Q: Which surface of the target does the binder cover? The target is a PD(D/E)XK endonuclease domain-containing protein from Terriglobia, possibly just one domain of it.

Target sequence: MRKDPAPRPNRTRRARPKSSPGKPSPSRTNRDTPAQRPPKSEKTARDYELTTKRRGELSELAFVYKAASLGFHVAKPYGDSERYDFILDAGHRLWRIQVKSTTTLLCGLYRINAHRRTNNGAVPYQPGEIDFLIAHIIPENAWFILPIALIQDRTSVLLAPRRHPRGPGLFGTYREAWHLLRNP

Starting minibinder: MRRRSVWVGAVDGELVMDTNEGPEPAPRLPTDEPSVLIVDSEEAERFLRFARTATPEEALEEVRRLLRERR

A: It covers a patch of strands and loops, with hydrophobic L106, C107 and L158 and the arginines R111, R117, R154 and R166. The binder lays its second strand across this patch, and its helices reach C107 and R166. Every structure and outcome here is a model's prediction, not a measurement. Residues numbered above 100 are the target's, and the rest are the binder's unless stated otherwise. Each variant is compared with the reference, the best design so far.

Q: After P23->E, is the binder predicted to attach better?

A: No, about as before, so the starting design stays the reference. The loop proline rests against N120, whereas glutamate finds no lasting partner, and E14 loses touch with L170. Those contacts appear dispensable.

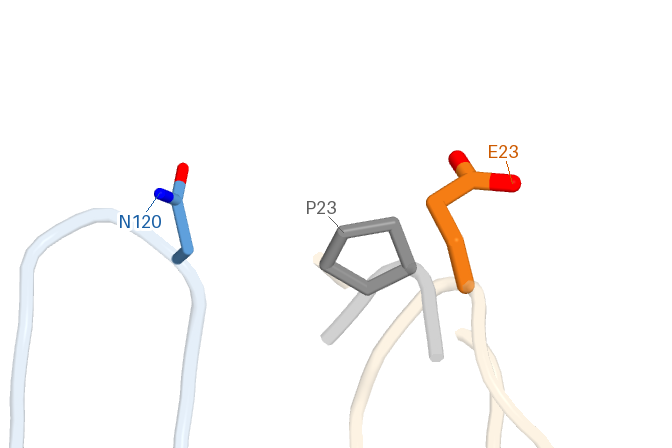
P23->E near N120, with the old side chain in gray, the new one in orange and the target in blue. The close-ups each come from a single predicted structure, whose polar contacts are dashed; the discussion ignores those that don't recur across predictions.

Q: Judge the variant with D12->M, L29->V, T55->D and P56->E: does predicted binding drop?

A: Yes, steeply. In the reference, P56 in the second helix lies against C107 and R166, L29 meets R154, and D12 and T55 only graze the target. The variant has no reliable placement. Replacing a snug proline with a charge may be costly, but no mutation can be singled out.

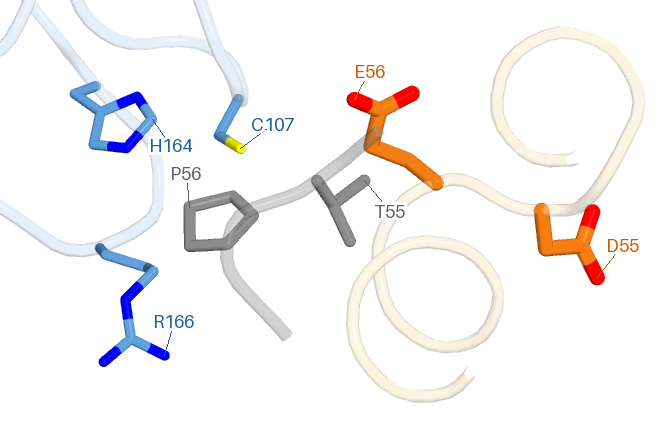
P56->E and T55->D on the reference pose, with C107, H164 and R166.

Q: E14->K, M17->I, A51->G and P56->K: keep or toss?

A: Toss; predicted binding is far worse, with no dependable pose. All these positions touch the target: E14 at G169 and L170, M17 and A51 at L106, and P56 at C107 and R166. Lysines near R166 could be repelled, though the other mutations may contribute.

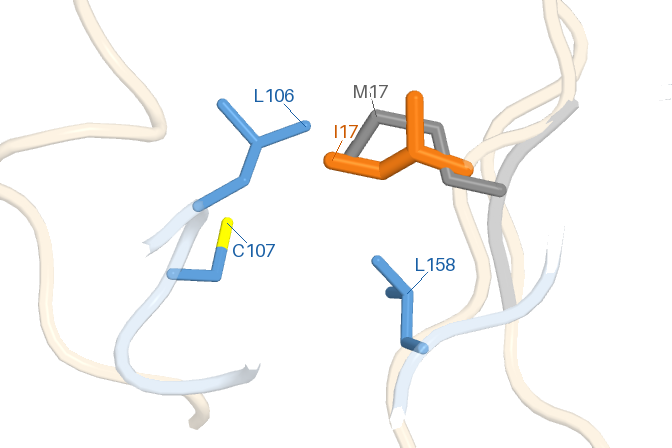
M17->I on the reference pose, with L106, C107 and L158.

Q: Good or bad for predicted binding: T19->I?

A: Good, and it becomes the reference. In the second strand, threonine hydrogen-bonds to R111; isoleucine leans against that arginine instead and keeps the backbone bond to T155. Arginine has a hydrocarbon stem, which plausibly suits a nonpolar neighbor. M17 also reaches L158 and A59 meets C107, while M17 and D18 each give up a hydrogen bond to S156.

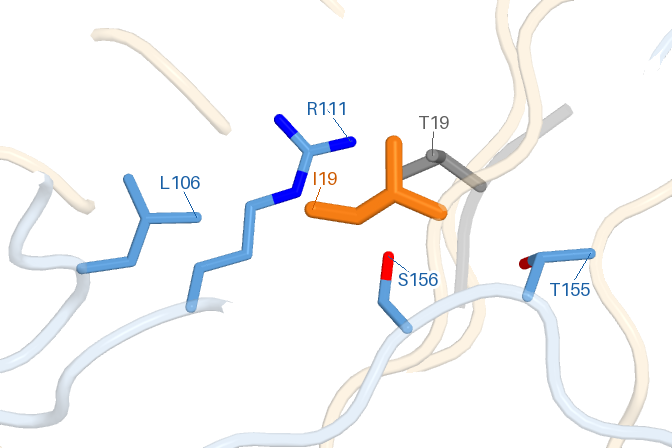
T19->I with L106, R111, T155 and S156.

Q: Is P27->S expected to hurt or help binding?

A: It hurts. The loop proline sits against D153, R154 and T155, and serine exchanges that for a hydrogen bond to the D153 backbone. The ring's broad contact and stiffness are probably worth more.

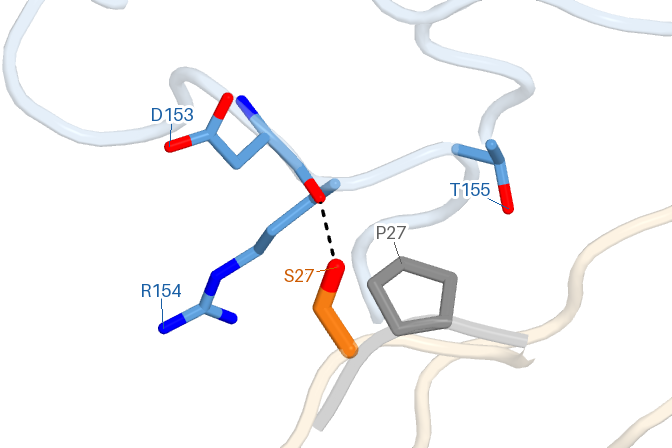
P27->S with D153, R154 and T155.

Q: With M17->E, I19->V, P27->R and R52->I, is the modelled binding tighter or looser?

A: Much looser, and no convincing pose emerges. The mutations put an acid where M17 meets L158, shorten the side chain against R111, and replace P27 with a positive charge near R154. R52 only brushes L105 and L106. Several could do harm, and their effects cannot be separated.

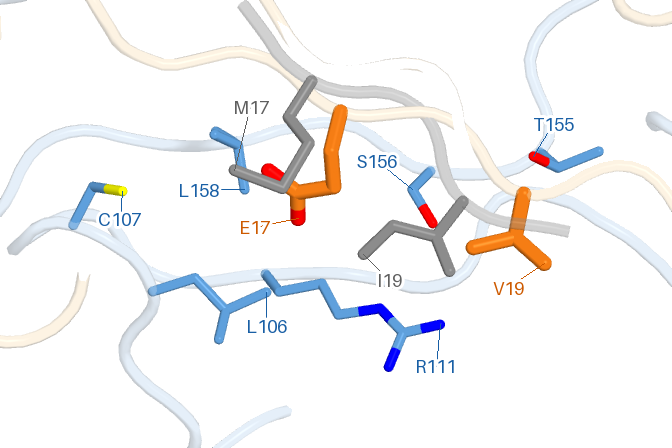
M17->E and I19->V on the reference pose, with L106, R111, T155 and L158.

Q: Does R52->E improve the predicted attachment?

A: No, it is much the same, and the reference stands. At this position in the first helix, either residue just skims L105 and L106, so the sign of the charge seems unimportant.

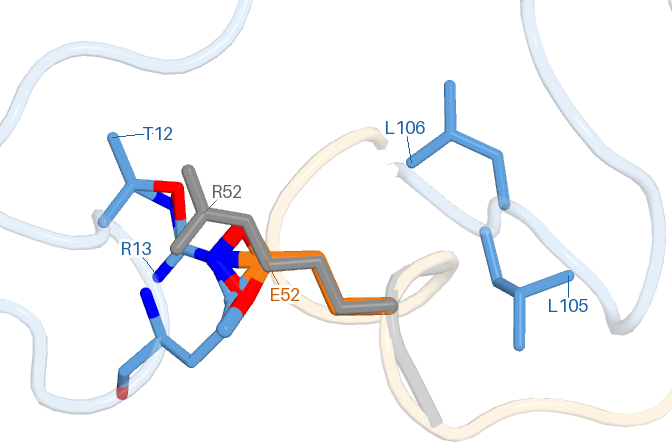
R52->E, with the old binder on the new pose, near the target's T12, R13, L105 and L106.

Q: Judge R71->A: does computed binding fall?

A: No, it holds steady, and the mutation is not adopted. Neither residue at the binder's tail has a persistent target contact. D18 picks up packing with T155, to no evident benefit.

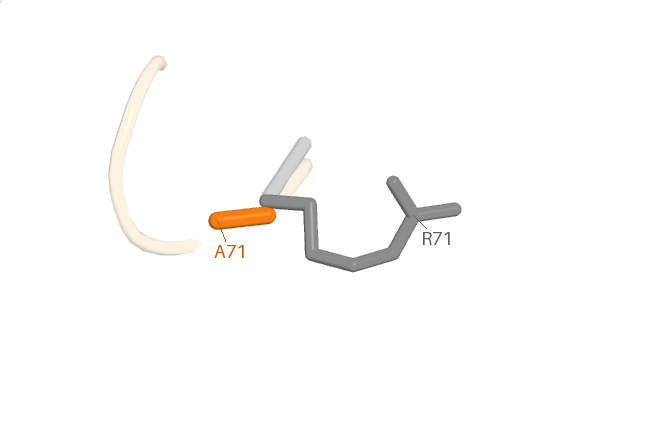
R71->A, with no target residue close enough to draw.

Q: I19->H: keep or toss?

A: Toss; predicted binding worsens. Histidine retains both the packing on R111 and the backbone bond to T155. D18 gains contacts with T155 and S156, but M17 leaves L158. A flat, polar ring may fit here less well than isoleucine, even with the same partners.

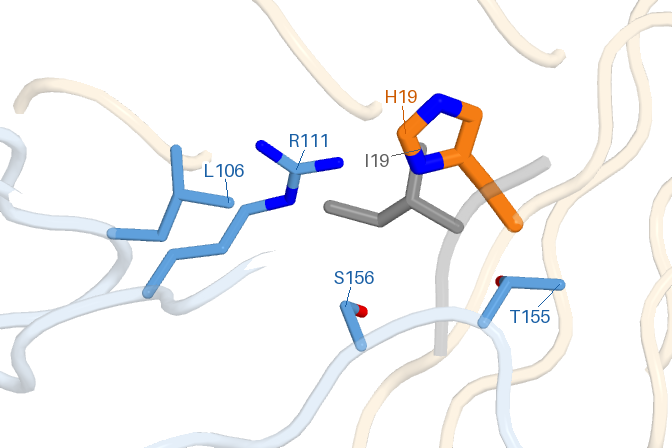
I19->H with L106, R111, T155 and S156.

Q: Good or bad for predicted binding: R4->K, N20->G, P23->E and V39->T?

A: Good, and all four enter the reference. Positions 4 and 39 have no stable target contact before or after, and G20 drops asparagine's faint touch on A122 and T155. E23 replaces proline's packing on N120 with a hydrogen bond between the backbones. Glycine might let the chain adjust for that bond, but P23->E alone was neutral earlier, and the credit belongs to the set.

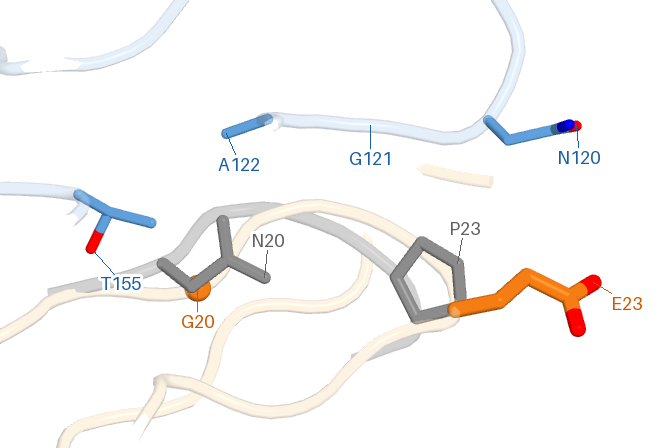
P23->E and N20->G with N120, G121, A122 and T155.

Q: Do E14->D, V16->N, I19->S and E21->T hurt or help in the prediction?

A: They hurt badly, leaving no trustworthy pose. All lie in the second strand, where E14 meets G169 and L170, V16 lightly touches the target, I19 leans on R111, and E21 forms a salt bridge with R117. Losing that nonpolar contact and charge pair together, perhaps with a weakened strand, could explain it.

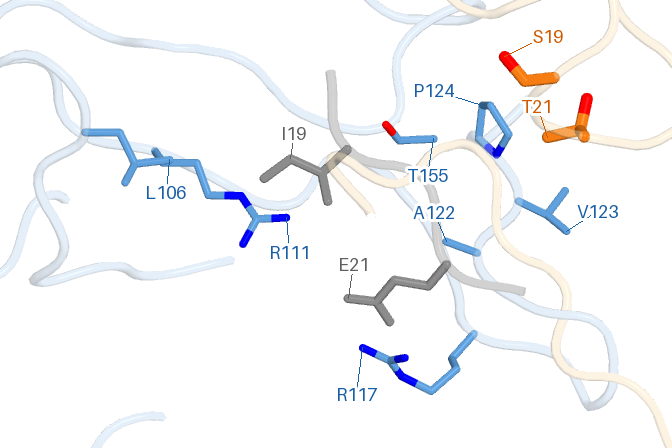
E21->T and I19->S on the reference pose, with R111, R117, A122 and T155.

Q: Is the A51->I variant predicted to bind more tightly or more loosely?

A: Far more loosely, with no credible placement. Alanine in the first helix nestles against L106 while its backbone hydrogen-bonds to that of C107. Such a close approach probably leaves no room for a bulky, branched side chain.

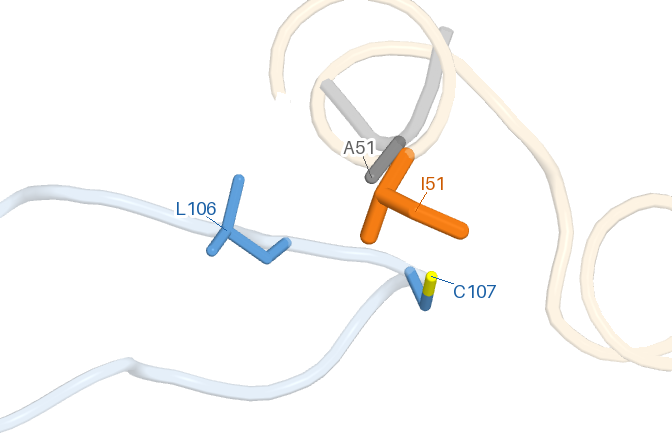
A51->I on the reference pose, with L106 and C107.

Q: After E14->D, L15->F, G22->D and E23->Y, is the binder expected to attach better?

A: No, much less well, and it shifts position. D14 moves from G169 and L170 to G167 and P168. F15 keeps leucine's partners C107 and L109 but trades L158 for H164 and R166. D22 has no partner, and Y23 abandons N120 for D153 and R154. New hydrophobic contacts form, yet D18 loses its packing on R154 and hydrogen bonds to T155. The larger rings may displace the strand, though neither is tested alone.

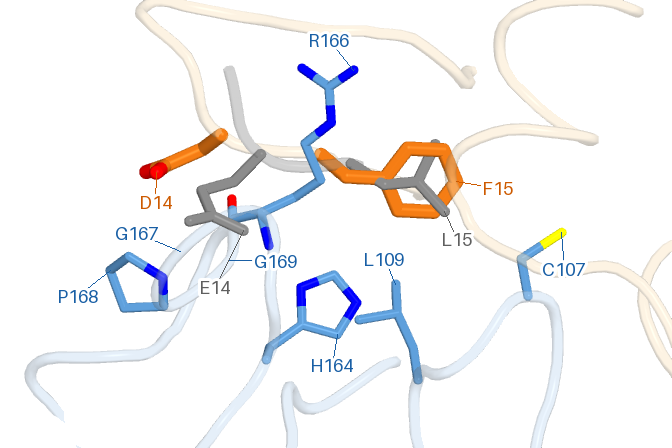
L15->F and E14->D, with the old binder on the new pose, near C107, L109, H164, R166 and G167.

Q: Judge R52->M: does predicted binding decline?

A: Yes, sharply. The light touch on L105 and L106 disappears and the binder shifts: E21 loses its backbone bond to A122, and P27 and L29 leave R154. Glutamate is tolerated here, and the residue's own contacts do not explain so large an effect.

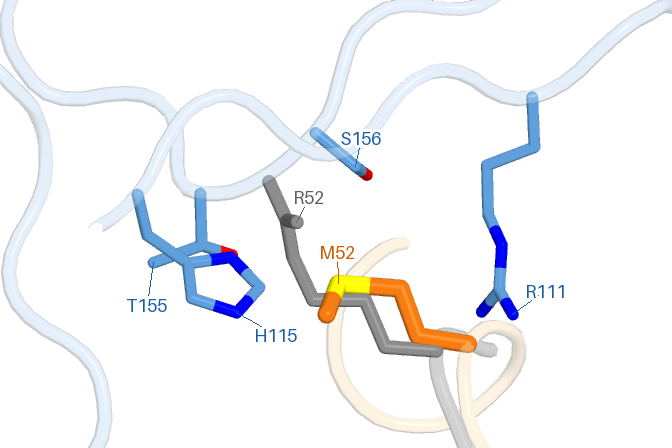
R52->M, with the old binder on the new pose, near R111, H115, T155 and S156.

Q: A59->G: keep or toss?

A: Keep; predicted binding improves, making this the reference. Alanine in the second helix presses on C107, whereas glycine hardly reaches it. V11 now meets L170, M17 meets L106, and E14 forms a salt bridge with R166. The L15 contact with L158, the E21 bond to A122 and the L29 contact with R154 are lost. Removing the methyl group may let the binder settle differently around C107.

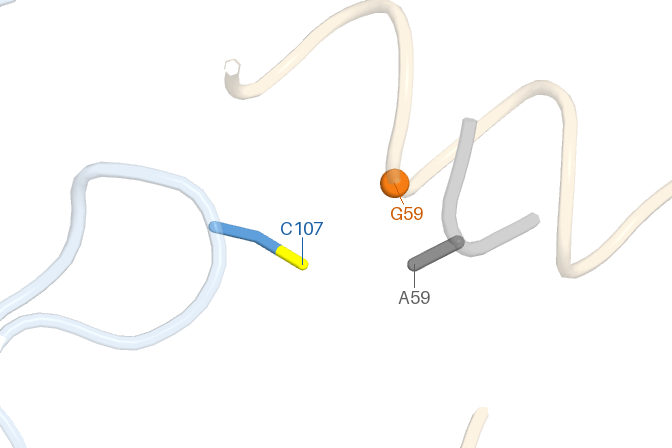
A59->G beside C107.

Q: Good or bad for modelled binding: G13->D, P30->Y, R52->Y and P56->M?

A: Very bad, with no well-defined pose. In the reference, the G13 backbone hydrogen-bonds to R166, P30 lies on R154, R52 is peripheral, and P56 fits among C107, G108, H164 and R166. Replacing glycine and prolines could disturb both backbone shape and fit, but the individual costs are unknown.

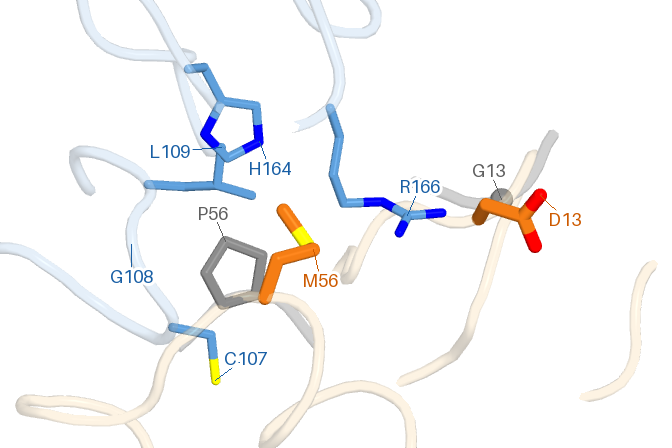
P56->M and G13->D on the reference pose, with C107, G108, H164 and R166.

Q: Does E42->A hurt or help predicted binding?

A: Neither, so the reference stays. This position in the first helix has no lasting target contact with either residue. E21 regains its backbone bond to A122 without a clear payoff.

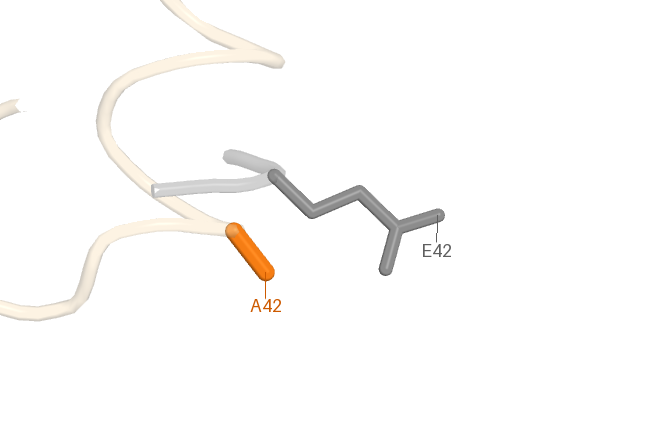
E42->A, with no target residue near enough to draw.

Q: On the current reference, does R52->E give a tighter or looser binder?

A: Neither; predicted affinity is about equal, and R52 stays. Both residues only graze L105 and L106. D18 loses packing with T155, and D18 and I19 each lose a hydrogen bond to S156, at little apparent cost.

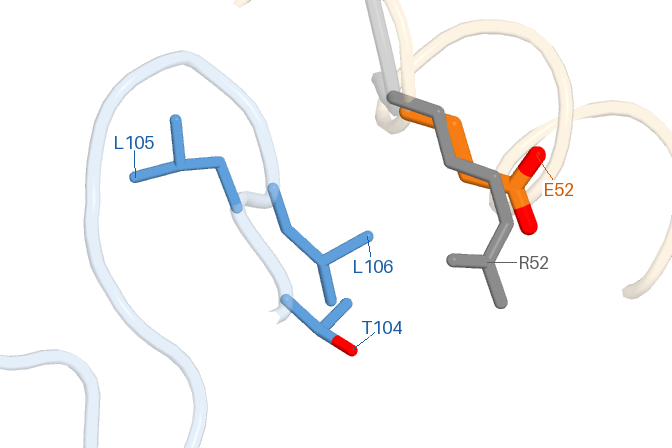
R52->E with T104, L105 and L106.

Q: Which design is best overall?

A: The one carrying R4->K, T19->I, N20->G, P23->E, V39->T and A59->G. It is predicted to bind far better than the starting design, and its interface is modelled with confidence.

Final sequence: MRRKSVWVGAVDGELVMDIGEGEEPAPRLPTDEPSVLITDSEEAERFLRFARTATPEEGLEEVRRLLRERR

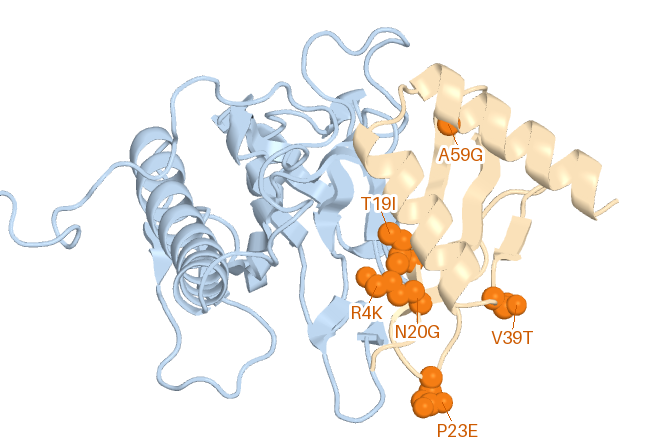
The final complex, with the target in pale blue, the binder in pale orange and side chains that differ from the start as orange spheres.

Q: What does this target want from a binder?

A: The predictions favor a strand that combines nonpolar side chains with acids. L15 lies on C107, M17 on L106 and L158, and I19 on R111, where isoleucine beats threonine and histidine. D18 pairs with R154 and hydrogen-bonds to T155 and S156. E21 pairs with R111 and R117, while E14 and E57 pair with R166. Apart from position 19, these preferences rest on modelled contacts and combined mutations.

Around L106 and C107, the predictions favor compact residues: alanine over isoleucine at 51, glycine over alanine at 59, and probably proline at 56, which is only ever changed alongside other positions. Proline also beats serine at 27, against T155. Positions 42 and 71 accept alanine, and 52 takes arginine or glutamate.

The changes to avoid, on these predictions, are bulk at 51, methionine at 52, and rewriting several contact positions at once, especially in ways that strip the strand of its nonpolar contacts or its acids.